# Fitting a minibinder to the edge of an acylphosphatase

A tyrosine stands on a helix of our target, an acylphosphatase from Bacillaceae, offering a ring to lean against and a hydroxyl for hydrogen bonding. Beside that helix runs the exposed edge of a β-sheet. Every structure and effect we discuss is a prediction, with no binding measurements behind it.

Here is the target: MAKLHAHMIISGRVQGVGFRFTTLQLADKYGITGWVRNLPDSTVEIEAEGKAEQLYQFIDQIKAGPSRVAKVRNVELSISDQLINYRTFNLKH

And here is the starting minibinder, 88 residues long: MSKVFKRAKKLMKKLKKLVKELRKKNGDDDAIMFSPKFKNGFFTVRLRFNLDDPKNRKFVSKLFDYILREVPEFPEEEEEERRRRRRQ

Backbone model:
């Protein structure tokens, strides 16, 4: 099954609300590798790689707001078949 | 590669058609931006969407379905070649 790469910039009420921790849990659930970090402009940045169907499910959960306290208002998403080949999913600072 | 380029152009045309159709059905929604590119044997699709509008969720979901189903139609040999180059 082909892997895809996704890059996301997520805007809304997404920092200080458990977003990064919940993203780690979702990545583990769907077998996603990459990383998540907070940016200084109050957005969250994600790089995610995985099998296409699992990556879609991961992104769909992120779009829905992974916790009830988080509110996702806007997502900038880039999907590519050019892989970095991350081995794990980590917090990045 | 002429074959890979032709398939990428065909996919881009299908996705542009879908985006136009969905925008007509859901109205003119600037919250959804769609920019497919094919460069150096790689396909990239940029999307921007506003999740406050429920119509955008349905539209984005349909776009994801098309992208995920169409991406495997690119030559697997080129995908494997790119993976091998990255490992080297």
């Amino acid at each position: 099954m082909a892997k895809l790469h996704a890059h996301m910039i997520i805007s809304g009420r997404v920092q200080g609300v458990g977003f990064r921790f919940t993203t780690l849990q979702l990545a583990d659930k769907y077998g996603i590798t990459g990383w998540v970090r907070n940016l200084p402009d109050s957005t969250v940045e994600i790089e995610a790689e995985g099998k296409a169907e699992q990556l879609y499910q991961f992104i769909d959960q992120i779009k829905a707001g992974p916790s009830r306290v988080a509110k996702v208002r806007n997502v900038e998403l880039s999907i590519s078949d050019q892989l970095i080949n991350y081995r794990t999913f980590n917090l990045k600072h | 590669m002429s074959k890979v380029f032709k398939r990428a152009k065909k996919l881009m045309k299908k996705l542009k058609k879908l985006v136009k159709e969905l925008r007509k059905k859901n109205g003119d929604d600037d919250a959804i931006m769609f920019s497919p590119k094919f460069k150096n044997g790689f396909f990239t699709v940029r999307l921007r969407f506003n999740l406050d509008d429920p119509k955008n969720r349905k539209f984005v979901s349909k776009l994801f379905d098309y992208i995920l189903r169409e991406v495997p139609e690119f030559p697997e040999e080129e995908e494997e070649e790119r993976r091998r180059r990255r490992r080297q």

The binder's second strand, from F43 to F49, pairs backbone to backbone with the target's edge between V75 and D81. Its second helix lays F64 and L68 against our tyrosine, the target's Y56. Each round edits the binder and compares the result with the parent, the best design up to that point.

## 1. Position 86

We begin with R to A at position 86, and computed binding stays about level. This spot, at the far end of the second helix, makes no lasting contact with the target as either residue. We keep the starting design.

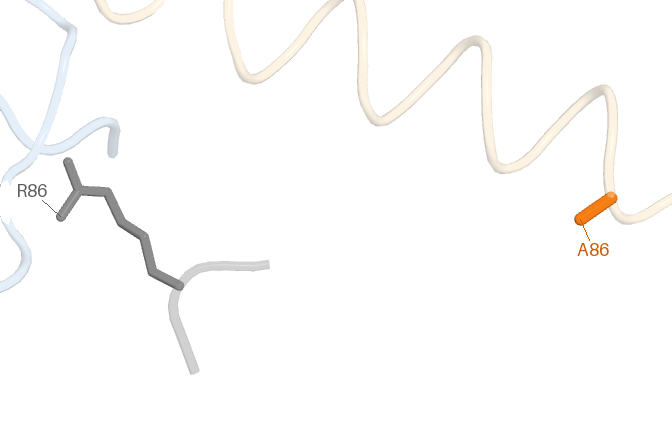
R to A at position 86, with the old binder overlaid on the new pose, the old side chain gray and the new one orange; target residues, blue in these close-ups, are too distant to appear. In every panel, a dashed line is a polar contact in that particular model; the discussion ignores those that don't recur across predictions.

## 2. Position 29

D to E at position 29 is predicted to be neutral. The edit lengthens an acid in a loop, and neither version holds on to the target. The parent stays.

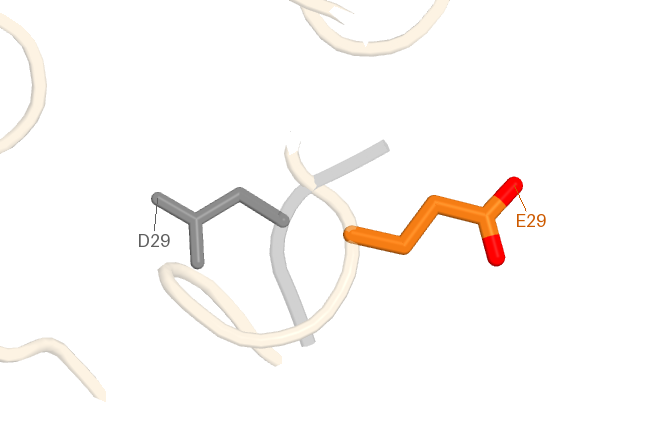
D to E at position 29, with the old binder overlaid on the new pose and no target residue near enough to draw.

## 3. Positions 42 and 86

With F to I at position 42 and R to H at position 86, the modelled interaction gets weaker. In the parent, F42 rests on the target's D81 and Q82 at one end of the paired strands. The variant cannot be placed reliably, and we drop it. Since position 86 lies away from the target, the lost ring is the likelier cause.

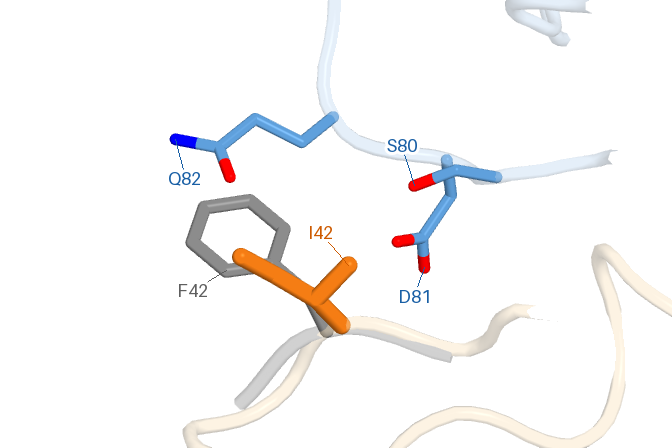
F to I at position 42, beside the target's S80, D81 and Q82.

## 4. Positions 57 and 65

Next come R to H at position 57 and D to R at position 65, and computed binding goes up. Both sit on the second helix, where the old residues only graze the target. Now H57 hydrogen-bonds to the target's K63, while R65 lies against the target's Y56 and hydrogen-bonds to it, as binder S61 did before. Arginine's flat end suits an aromatic neighbor, and histidine takes positive charge away from a lysine, so either may help. Both go into the new parent.

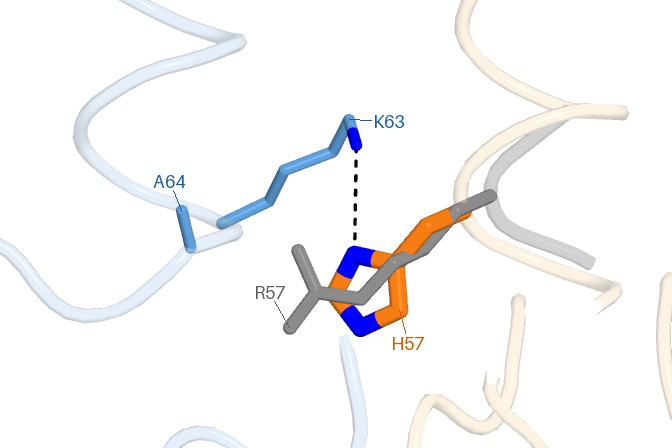
R to H at position 57, near the target's K63 and A64.

## 5. Position 43

F to N at position 43 is predicted to be strongly deleterious, and we discard it. F43 bonds to the target's S80 and D81 through its backbone, which asparagine could also do, yet no dependable pose emerges. The contacts do not explain this; perhaps the ring holds the binder's own strand in place.

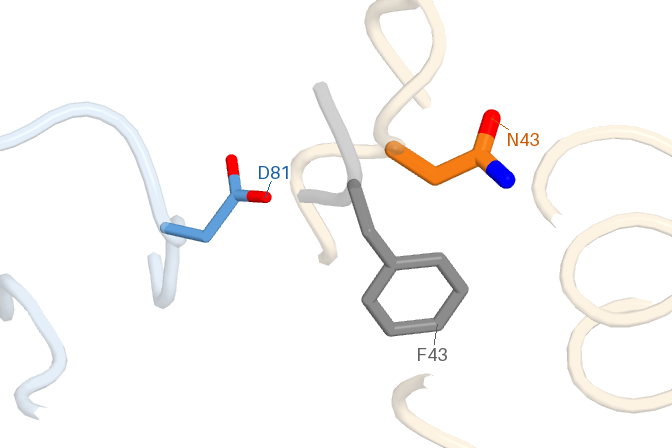
F to N at position 43, next to the target's D81.

## 6. Positions 51 and 52

L to F at position 51, with D to N at position 52, is predicted to impair binding. In this loop just past the strand, L51 nestles against the target's K63 and V72 and pairs its backbone with the target's R73, which D52 brushes. The variant's placement is uncertain, so added bulk and lost charge both remain suspects. The parent is unchanged.

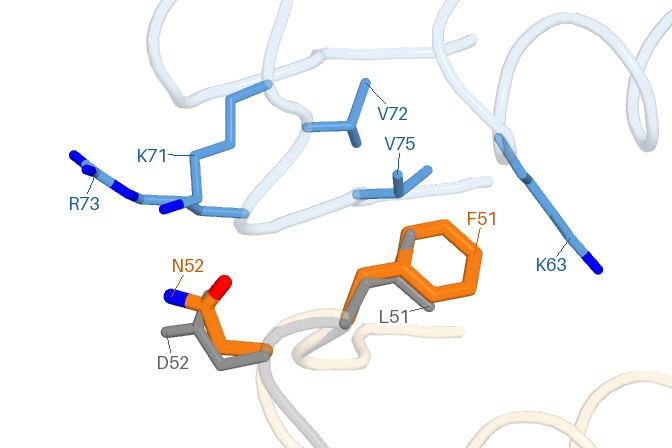
L to F at position 51 and D to N at position 52, near the target's K63, V72, R73 and V75.

## 7. Positions 47 and 68

After L to R at position 47 and L to N at position 68, computed binding goes down sharply. The strand's L47 lies on the target's L77, and the helix's L68 on the target's A52 and E53. Polar replacements probably disrupt this largely hydrophobic packing, although we have no trustworthy pose to inspect. Both leucines stay.

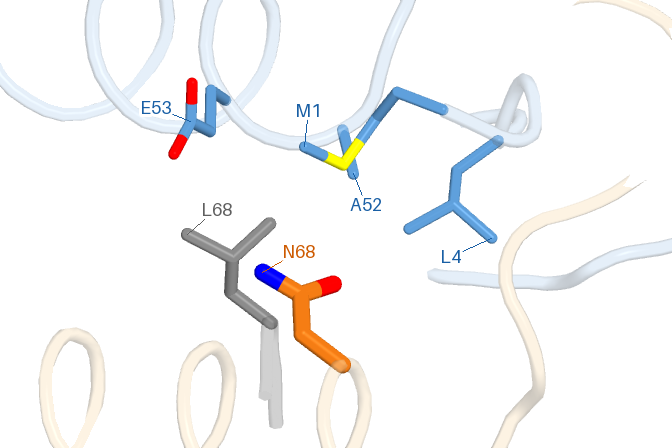
L to N at position 68, with the variant overlaid on the earlier pose, among the target's M1, L4, A52 and E53.

## 8. Position 65

R to Q at position 65 leaves the modelled interaction about the same. Glutamine only skims the target's Y56, giving up arginine's hydrogen bond and close fit. Those contacts therefore seem dispensable in this parent, though we retain R65.

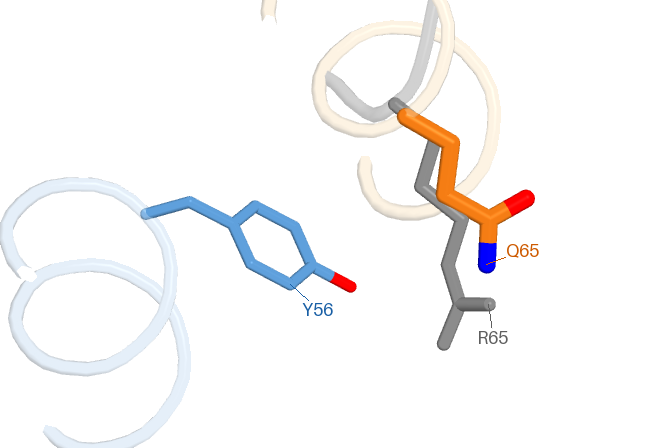
R to Q at position 65, beside the target's Y56.

## 9. Positions 42 and 64

F to W at position 42 and F to M at position 64 are together predicted to be neutral. Tryptophan covers the target's D81 and Q82 as phenylalanine does. Methionine keeps the target's Y56, I59 and L77, trading I79 for D60 and K63. Large nonpolar substitutes appear tolerable, but neither is adopted.

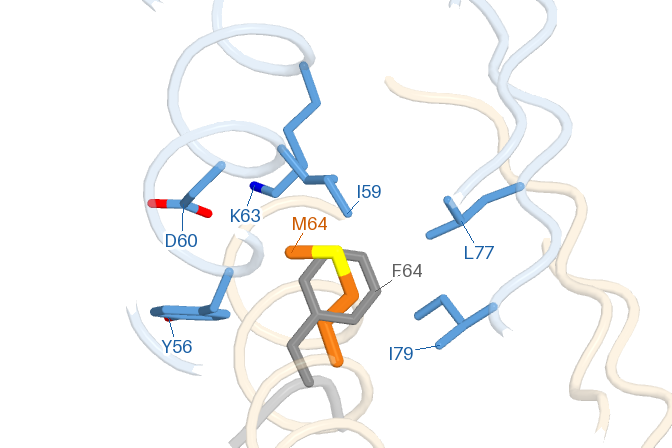
F to M at position 64, among the target's Y56, I59, D60, K63, L77 and I79.

## 10. Positions 52 and 72

For D to E at position 52 with P to E at position 72, the modelled interaction gets stronger. The longer acid at 52 settles against the target's positively charged R73. E72 reaches the target's A52, where proline only brushed its A2, and removing proline may also steady the binder's helix.

Elsewhere, binder R65 gains a salt bridge to the target's E53 and binder E76 bonds to the target's A2 backbone, while binder H57 loses its bond to the target's K63. We cannot divide the credit, and both edits carry forward.

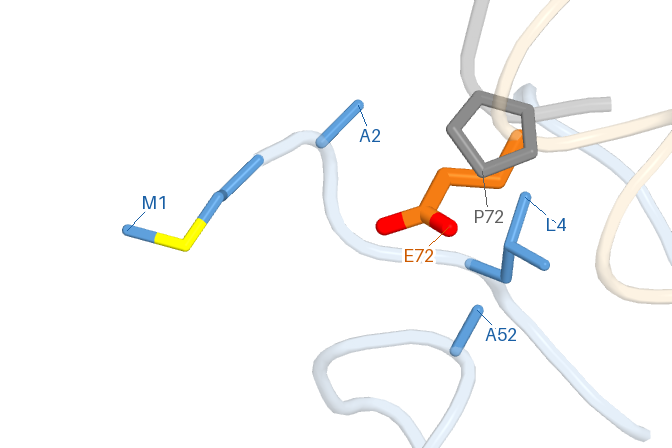
P to E at position 72, near the target's M1, A2, L4 and A52.

## 11. Positions 48 and 65

Computed binding goes down with R to S at position 48 and R to E at position 65. On the strand, serine hardly reaches the target's N74 and E76, where arginine rested. E65 loses both the salt bridge to the target's E53 and the close contact with its Y56. Both edits remove positive charge near a target acid, which may explain the loss. We keep the parent.

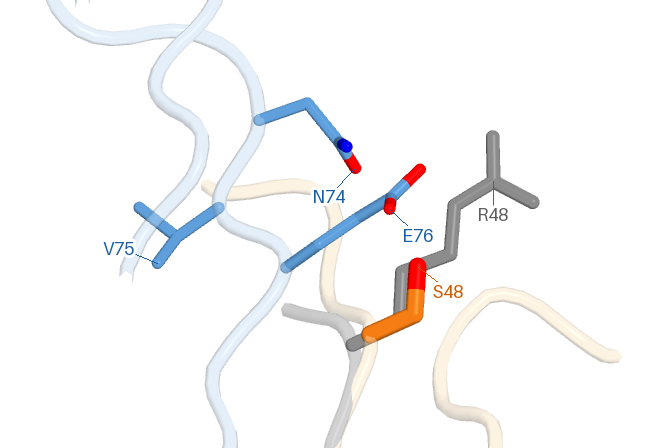
R to S at position 48, opposite the target's N74, V75 and E76.

## 12. Position 75

P to R at position 75 is predicted to improve binding greatly. Proline scarcely meets the target's D81, whereas arginine lies against both D81 and the target's A2. Farther back along the helix, binder I67 now meets the target's I79 and binder F64 shifts toward its D60 and K63. The gain could come from the longer reach, positive charge near an acid, or a helix freed of proline. This becomes the parent.

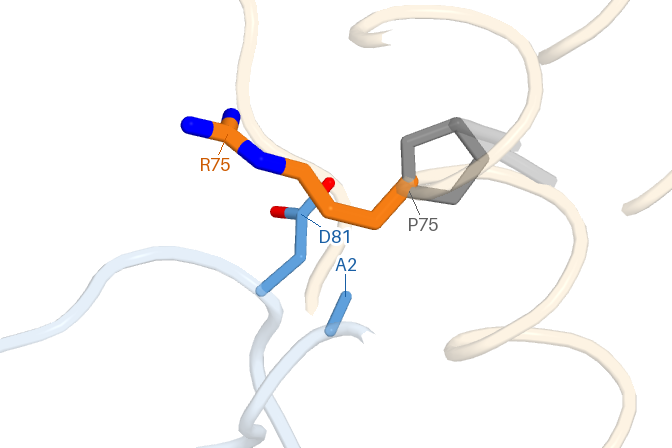
P to R at position 75, with the target's A2 and D81.

## 13. Position 48

With R to N at position 48, computed binding holds steady. Contact with the target's E76 gives way to a hydrogen bond with its N74. Arginine seems optional here, which points toward position 65 as the trouble in round 11. The parent stands.

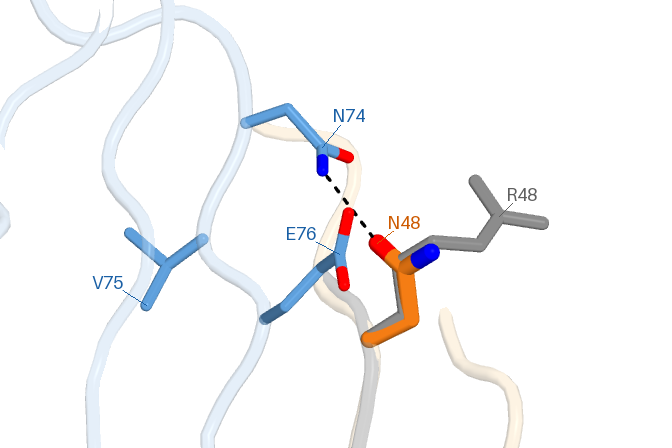
R to N at position 48, facing the target's N74, V75 and E76.

## 14. Positions 43 and 47

We try F to Y at position 43 and L to Y at position 47, and the modelled interaction gets much weaker. Y43 loses the backbone bonds to the target's S80 and D81. Y47 stays paired with the target's L77 and reaches its I79, while binder I67 and L68 lose the target's I79 and L4, respectively. Extra bulk and hydroxyls may be prying the interface apart. Neither edit is kept.

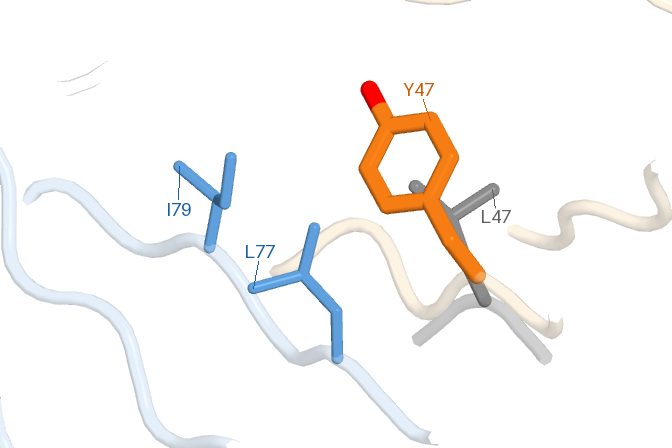
L to Y at position 47, against the target's L77 and I79.

## 15. Positions 64 and 75

F to R at position 64, with R to A at position 75, is predicted to be deleterious. R64 forms a salt bridge with the target's D60, but leaves its Y56 and brings like charge close to its K63. A75 largely lets go of the target's A2 and D81. The new salt bridge apparently cannot pay for these changes, so we stay with the parent.

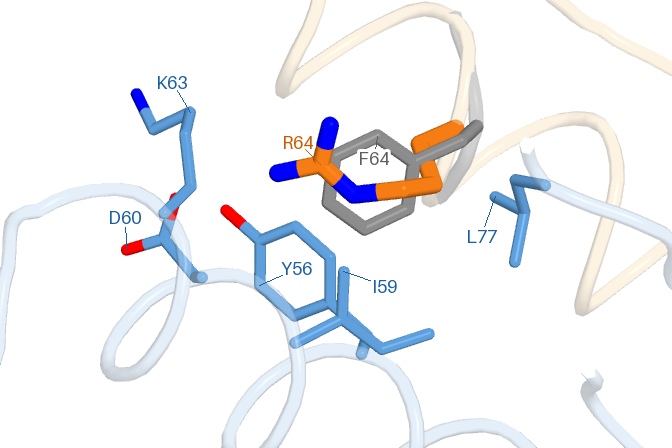
F to R at position 64, surrounded by the target's Y56, I59, D60, K63 and L77.

## 16. Positions 49 and 51

F to V at position 49 and L to M at position 51 make little difference to computed binding. Valine keeps the pairing with the target's V75 but no longer reaches its L77. Flexible methionine adds the target's V72 and R73 to the side-chain contact with K63. Loss and gain may cancel, and we adopt neither.

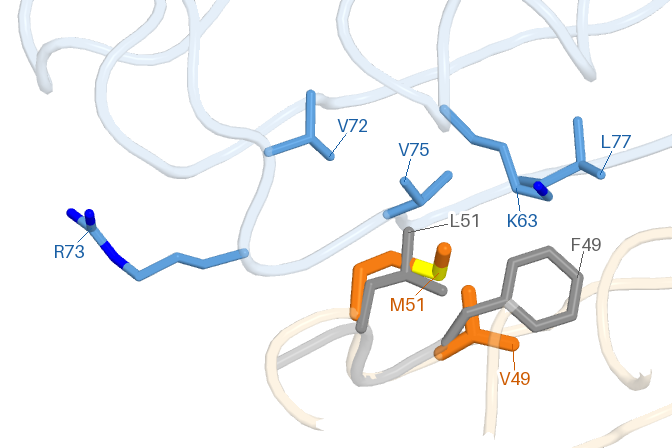
F to V at position 49 and L to M at position 51, with the target's K63, V72, R73, V75 and L77.

## 17. Positions 51 and 65

Combining L to F at position 51 with R to V at position 65 is predicted to impair binding severely. F51 keeps the target's K63 and R73 and adds its V75, but the nearby binder H57 loses a bond to K63. V65 still touches the target's Y56 but cannot form the salt bridge to E53. F51 also appears in round 6, so its rigid ring is suspect, though never tested alone. The parent remains.

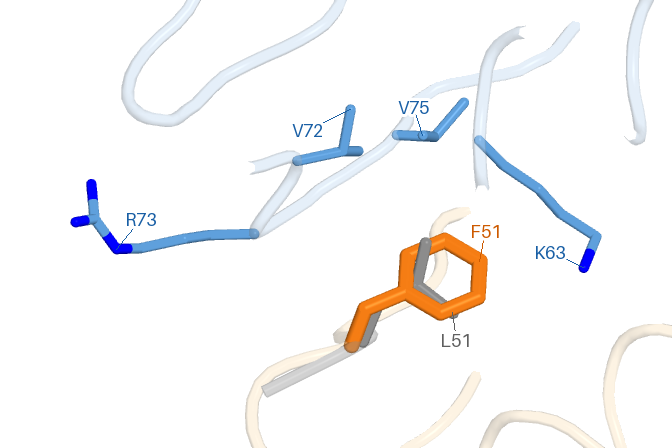
L to F at position 51, near the target's K63, V72, R73 and V75.

## 18. Position 48

R to T at position 48 has no clear effect on the modelled interaction. Threonine, well suited to strands, rests on the target's E76 as arginine does, again suggesting that the charge is unnecessary. We leave R48 in place.

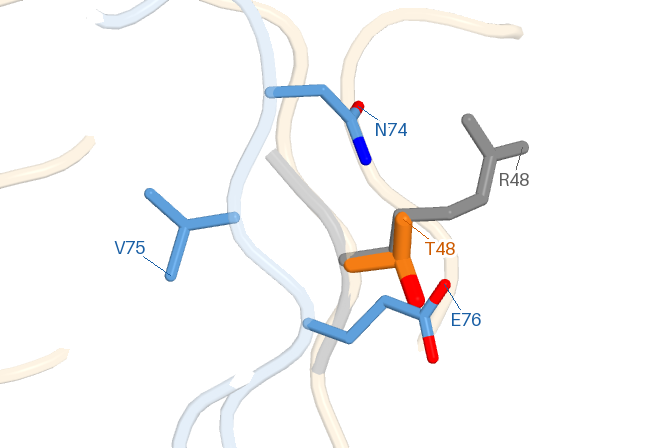
R to T at position 48, across from the target's N74, V75 and E76.

## 19. Position 47

With L to W at position 47, computed binding goes down. Tryptophan preserves leucine's backbone pairing and side-chain contact with the target's L77. However, binder I67 loses the target's I79, and binder E72 loses a bond to the target's A52 backbone. The large ring plausibly nudges the binder's helix aside, and we keep leucine.

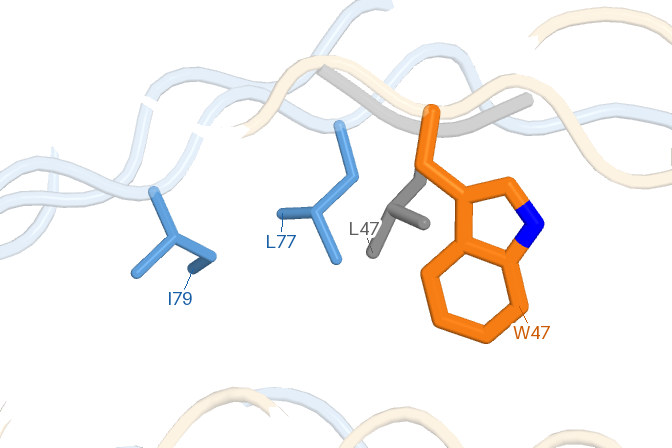
L to W at position 47, beside the target's L77 and I79.

## What this target wants

The best design comes from round 12. It carries E52, H57, R65, E72 and R75, has a confidently modelled interface, and is predicted to bind far more strongly than the start.

Its sequence is: MSKVFKRAKKLMKKLKKLVKELRKKNGDDDAIMFSPKFKNGFFTVRLRFNLEDPKNHKFVSKLFRYILREVEEFREEEEEERRRRRRQ

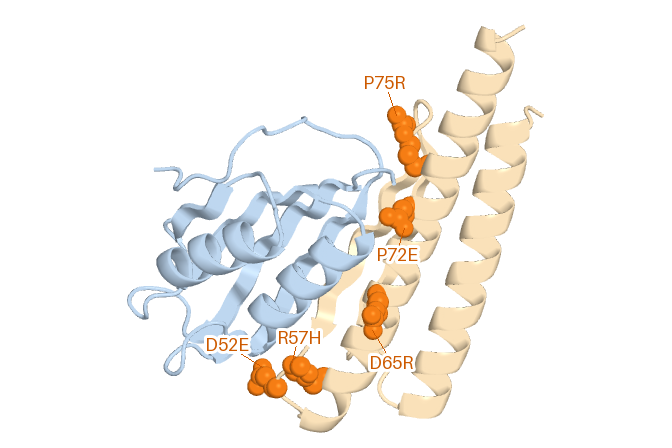
The final complex, with the target pale blue, the binder pale orange and the side chains that differ from the start as orange spheres.

The predictions favor a binder strand that pairs with the target's edge through positions 43, 45, 47 and 49. They prefer phenylalanine at 43 and leucine at 47, with an aromatic ring at 42 and leucine or methionine at 51. Position 48 accepts several polar side chains.

On the binder's helix, they favor nonpolar residues at 64 and 68, covering the target's Y56, I59, L77 and I79. Longer charged side chains suit the rim: arginine at 65 by the target's E53, glutamate at 52 by its R73, and glutamate at 72 by its A52, although these all arrive in paired edits. The clearest single gain is arginine replacing proline at 75, by the target's A2 and D81.

The predictions argue against asparagine at 43 and tryptophan at 47. From paired edits, they also caution against polar or charged side chains at 47, 64 and 68, a ring at 51, and an acid at 65.